Researcher: The target is the bacterial copper chaperone CopZ: MKLIIEGMSCNHCKMRVEKALSSIEGVKKASVDLDDGSAVVESSVELDREFLREVIDEAGYVLKGIED

The starting minibinder is: SIEEILRRLSHSSAARIIVIMVRLARRGLRERRYDRAVTIFRQAKRQRSREAMELIFRAAQEEMAKKGGTGLLERLKRIANQ

The two are predicted to dock like this:
């Protein structure tokens, strides 16, 4: 799945988002693309959309959408 | 108290995941959106977070004690045993 995230501007932002997403049990890979403003998430479990929004918000950014 | 526990937990990345799940579930309980609280409880089980499951269950017990009803607690127990 691909998360569209607003507010990421630097490598520190990338690291924060990747760390937050990787803290979720069942997430196998979280890779941020700063130029695209997105994160690709590979998960072995179903992830609730509102839960993901709160994870991104807690990291300091805004989840704009989710693409499967 | 649940609030005190959540405050202490907020200092680490792993604990922040627990805090988020419990906060979302408590919001659903307060708003009487029980299907929503059940969904978050399932997320806590997927995370293998006994602490989040225990705190959500405790919050559900408190809400049912105030508002009456026991169907929600049985639903949560079934999920925990799956």
């Amino acid at each position: 799945m691909k998360l569209i995230i607003e507010g990421m501007s630097c490598n520190h932002c990338k690291m924060r988002v990747e760390k937050a997403l990787s803290s979720i049990e069942g997430v196998k890979k979280a890779s941020v693309d700063l130029d695209d403003g997105s994160a690709v998430v590979e998960s072995s479990v179903e992830l609730d959309r509102e839960f993901l929004r709160e994870v991104i918000d807690e990291a300091g950014y805004v989840l704009k959408g989710i693409e499967d | 108290s649940i609030e005190e526990i959540l405050r202490r937990l907020s200092h680490s990345s792993a604990a922040r995941i627990i805090v988020i799940m419990v906060r979302l579930a408590r919001r659903g309980l307060r708003e009487r959106r029980y299907d929503r609280a059940v969904t978050i409880f399932r997320q806590a089980k997927r995370q293998r977070s006994r602490e989040a499951m225990e705190l959500i269950f405790r919050a559900a017990q408190e809400e049912m004690a105030k508002k009456g009803g026991t169907g929600l607690l049985e639903r949560l127990k079934r999920i925990a045993n799956q």

Modeller: All structures and outcomes here are computed predictions, not measurements.

Researcher: My colleague thinks the binder mutant I40M+R48K binds more poorly than the starting design. Is that true?

Modeller: No, it is predicted to bind more strongly, and it becomes the parent. On the binder's third helix, I40 only grazes target D48, whereas the longer, flexible M40 rests against D48 and F51. In a binder loop, R48K gives up a marginal contact with target E25. Covering the aromatic F51 plausibly explains the gain, but the two mutations are not separated.

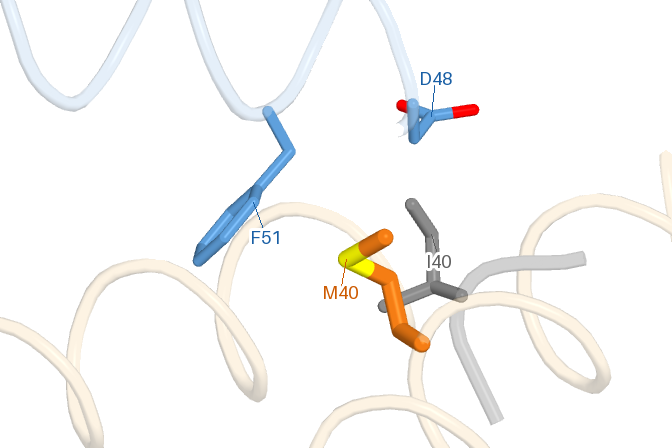
Binder I40M beside target D48 and F51, with the old side chain gray, the new one orange and target residues blue. Here and below, any dashes link polar atoms that lie close in one sampled model; the text follows the consensus of the predictions, so the two can differ.

Researcher: Briefly, how does I20Q+M21Q change binding?

Modeller: It sharply erodes predicted binding. On the parent's second helix, I20 lies against target F51, E54, V55 and E58, and M21 also meets F51. The mutant has no reliable modelled position, but polar glutamines probably suit this largely hydrophobic patch poorly.

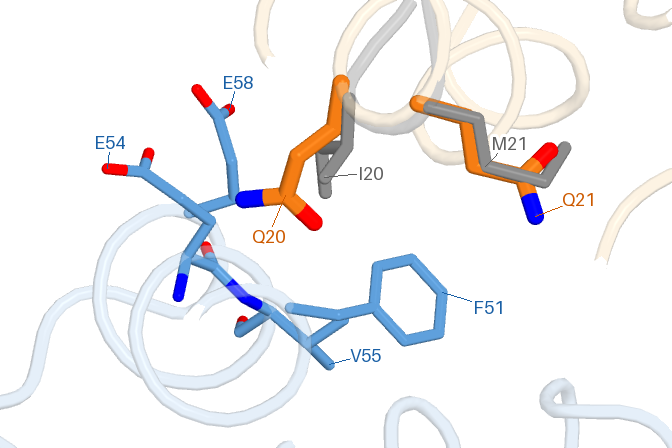
Binder I20Q+M21Q laid onto the parent's pose, with target F51, E54, V55 and E58.

Researcher: I claim R46A is a better binder than the parent. Do you agree?

Modeller: I agree: predicted binding improves, and this is the new parent. Binder R46, on the third helix, touches target E25 and V45, while alanine keeps only V45. Binder Q43 gains a hydrogen bond to the target's D48 backbone and binder I17 meets target S23, although binder Q47 loses contacts along target S23 to E25. The small side chain may let the helix settle more comfortably.

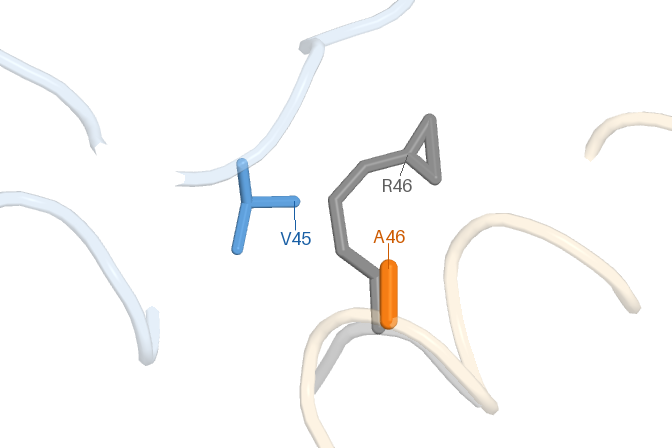
Binder R46A beside target V45, with the old binder laid onto the new pose.

Researcher: My colleague expects R33L+M40I to weaken binding. What is your opinion?

Modeller: Yes, predicted binding is far weaker. The mutant gives up the methionine that covers target D48 and F51, along with a loop arginine that brushes target E50, and it cannot be placed with confidence. The starting design forms an interface with I40, so that reversal may not be the whole explanation.

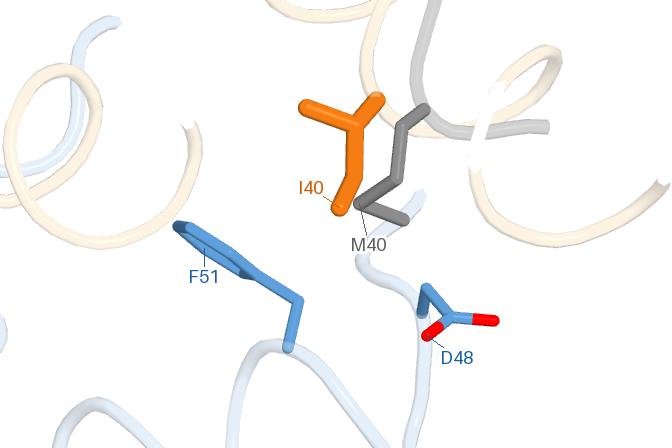
Binder M40I laid onto the parent's pose, with target D48 and F51.

Researcher: What does R36H+M40H do to binding?

Modeller: It greatly reduces predicted binding. Binder R36, on the third helix, forms salt bridges with target D48 and E50, but the shorter, mostly neutral histidine hardly reaches E50. Binder H40 hydrogen-bonds to target E50 instead of covering D48 and F51. That bond seems a poor exchange for charge pairing and hydrophobic packing.

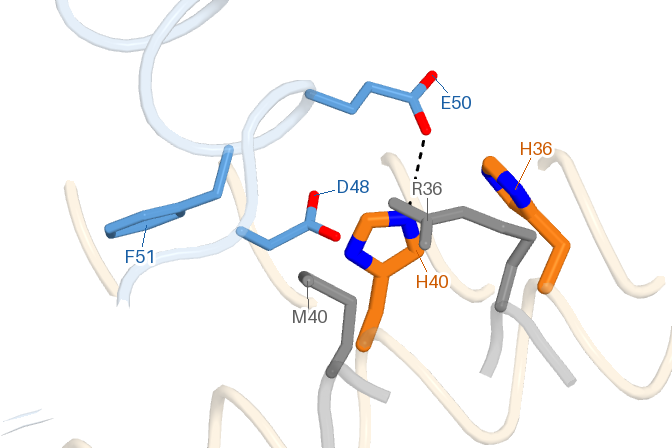
Binder R36H+M40H with target D48, E50 and F51.

Researcher: Suppose I say I20V+A46I improves on the parent. Agree or disagree?

Modeller: Disagree; it is predicted to bind worse. Binder V20, a carbon smaller than isoleucine, keeps target F51 and E54 but loses V55 and E58. Binder I46 adds bulk yet meets only target V45, as alanine does. An underfilled patch at one site or crowding at the other could be responsible.

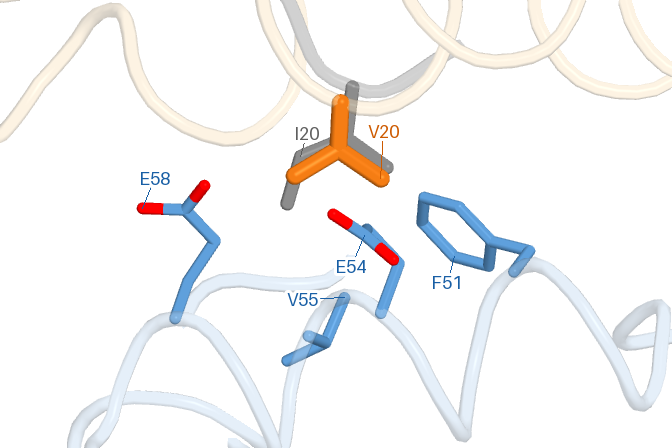
Binder I20V with target F51, E54, V55 and E58.

Researcher: Does R27Y+T39N bind more poorly, as my colleague suspects?

Modeller: Yes, according to the prediction. Binder R27, on the second helix, pairs with target E50 and E54, while the uncharged tyrosine finds no lasting contact. On the third helix, T39 sits against target D48, which asparagine only skims. Binder R36 also loses its bridge to D48, so a looser hold on this acidic patch is the likely cost.

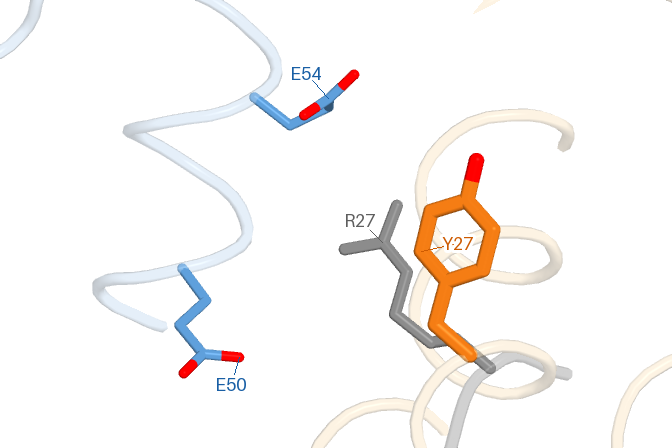
Binder R27Y with target E50 and E54.

Researcher: How does binding change with A46R+E54Q in the binder?

Modeller: Predicted binding falls. Restoring R46 regains target E25, but binder I17 leaves target S23 and binder Q43 loses its bond to the target's D48 backbone. The binder's own position 54, on its fourth helix, makes no stable target contact either way. Since this mirrors R46A, the arginine is the likelier cause.

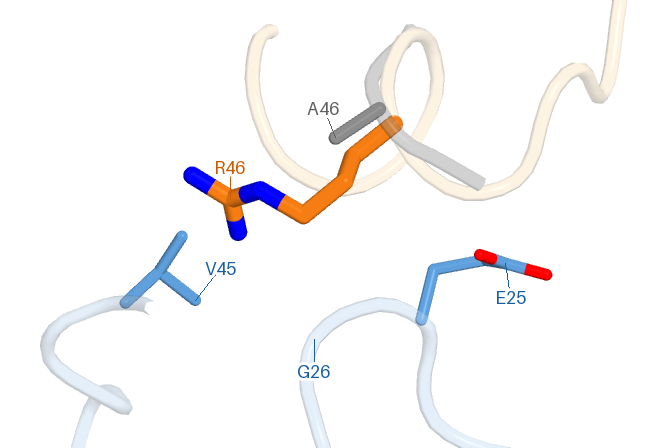
Binder A46R with target E25, G26 and V45, the old binder laid onto the new pose.

Researcher: My claim is that R16Y binds better than the parent. Do you agree?

Modeller: No, its computed binding is worse. Binder R16, on the second helix, forms a salt bridge with target E58. Tyrosine leans on E58 and hydrogen-bonds to target S23 and the A20 backbone, but binder I17 loses target S23 and I24. The new bonds apparently do not repay the lost charge pair and packing.

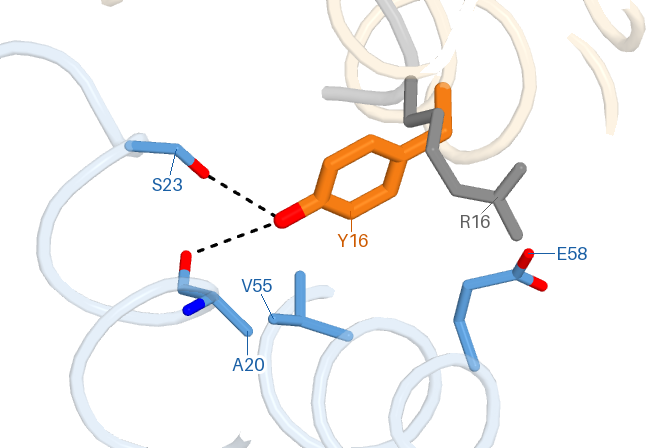
Binder R16Y with target A20, S23, V55 and E58.

Researcher: My colleague thinks R23E+R27P is a poorer binder. Is it?

Modeller: Yes, far poorer in the prediction, with no dependable bound arrangement. On the parent's second helix, R23 pairs with target E58, and R27 with target E50 and E54. Glutamate would face like charges, and proline, lacking a backbone amide hydrogen, tends to disrupt helices. Either could do the damage.

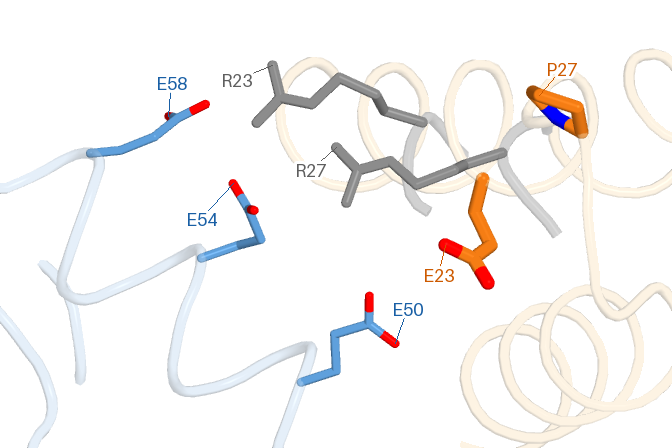
Binder R23E+R27P laid onto the parent's pose, with target E50, E54 and E58.

Researcher: What does R23H alone do?

Modeller: It severely weakens predicted binding and leaves the binder's placement uncertain. This single mutation shows that binder R23 matters in its own right. Its salt bridge with target E58 probably needs a reach and positive charge that histidine cannot supply.

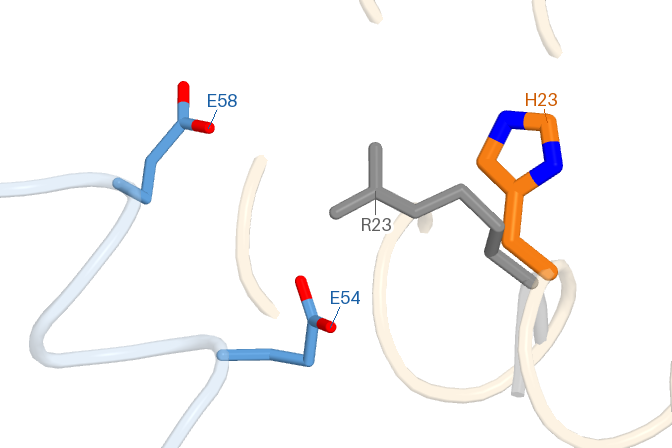
Binder R23H with target E54 and E58.

Researcher: Agree or disagree: I20L+Q43R binds better than the parent.

Modeller: Disagree; it is predicted to bind far worse. Leucine changes the branching of binder I20, which fits against target F51 and V55. Arginine adds length and charge where binder Q43 bonds to the target's D48 backbone and touches F51. Either might spoil the fit, but without a trustworthy pose the contacts cannot say which.

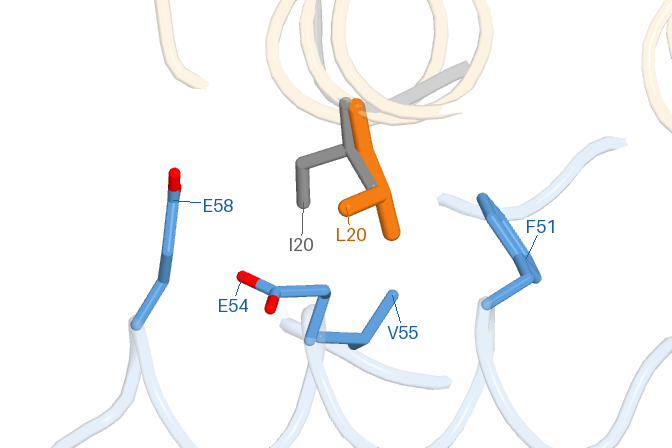
Binder I20L laid onto the parent's pose, with target F51, E54, V55 and E58.

Researcher: Is S13P+A15G weaker than the parent, as my colleague believes?

Modeller: No, it is predicted to bind more strongly, and it becomes the parent. Both sites lie early in the binder's second helix. Position 13 only brushes target K19 and S23 before and after, and position 15 has no persistent contact, so the contacts do not explain the gain. Proline often suits the start of a helix, but that is conjecture here.

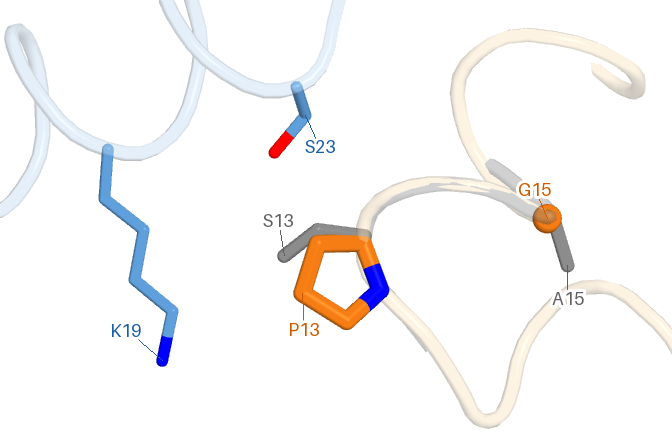
Binder S13P+A15G with target K19 and S23.

Researcher: How does T39D affect binding?

Modeller: It leaves predicted binding about the same, so the parent keeps T39. Threonine rests against target D48, while aspartate puts a like charge beside it. Binder Q43 gains contact with target F51, which may offset some repulsion.

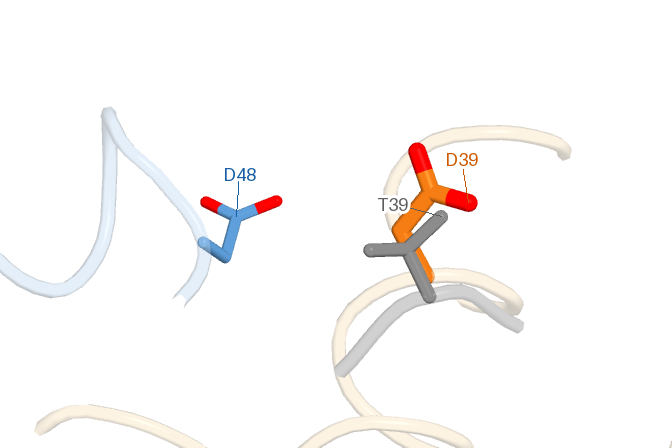
Binder T39D with target D48.

Researcher: I propose that I17F+R36T is a better binder. Do you agree?

Modeller: I disagree; modelled binding is much worse. On the second helix, binder F17 keeps isoleucine's contacts with target S23, I24 and F51 and adds V55, but binder L24 and M40 lose F51. Binder T36 also abandons the salt bridges to target D48 and E50. Those lost bridges are a plausible cause, though the bulky ring may also disturb the packing.

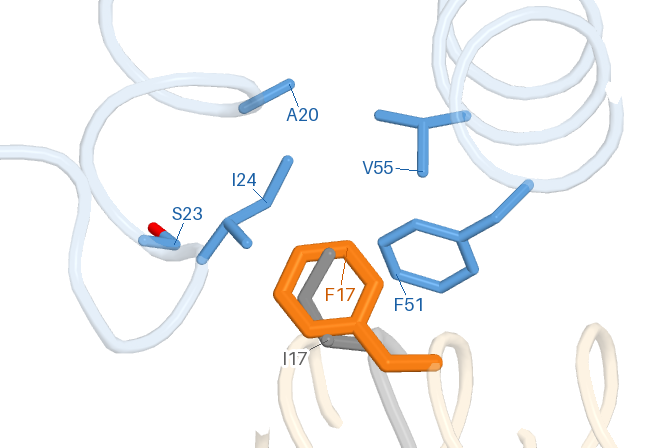
Binder I17F with target A20, S23, I24, F51 and V55.

Researcher: My colleague says I20Y+R36K binds more poorly. Is that so?

Modeller: Yes, predicted binding drops steeply. Yet binder Y20 meets the same target residues as isoleucine, and binder K36 keeps the bridges to target D48 and E50. Binder Q43 loses a bond to the target's E46 backbone while gaining F51. These contacts hardly explain so large a fall; tyrosine's bulk or lysine's different geometry may matter.

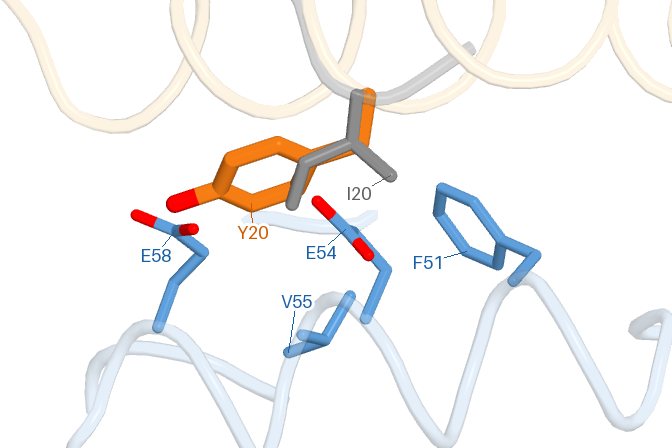
Binder I20Y with target F51, E54, V55 and E58.

Researcher: Which design is best overall?

Modeller: The one carrying S13P+A15G+I40M+R46A+R48K. It is predicted to bind far better than the start, with a confidently modelled interface: SIEEILRRLSHSPAGRIIVIMVRLARRGLRERRYDRAVTMFRQAKAQKSREAMELIFRAAQEEMAKKGGTGLLERLKRIANQ

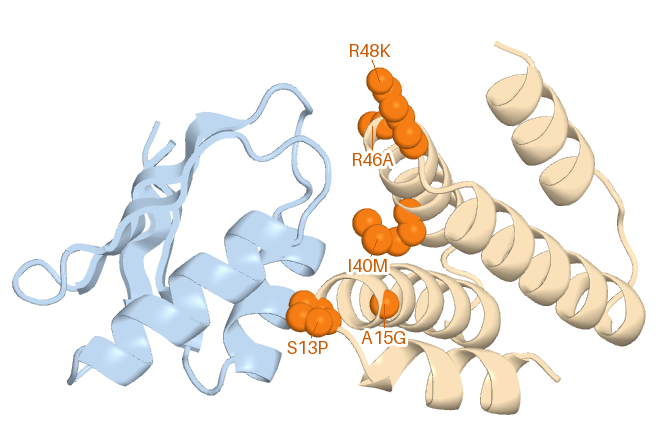
The whole final complex, with the target pale blue, the binder pale orange and side chains that differ from the start as orange spheres.

Researcher: What does this target want from a binder?

Modeller: The predictions favor hydrophobic cover for target F51, supplied by binder I17, I20, M21, L24 and M40. Around it they favor long, positive side chains: binder R23 for target E54 and E58, and binder R36 for target D48 and E50. Binder R27 also seems worth keeping, though its bridges are not among the final contacts. On the third helix, they favor Q43 bonding to the target backbone at E46 and D48, and a small A46 against target V45, while binder position 39 tolerates aspartate.

They argue against stripping charge from those arginines or binder R16, making the F51 cover polar, or adding bulk at binder position 46. Every mutant replacing binder I20 also fares worse, as does the one with proline at 27, though each carries a second mutation that may share the blame.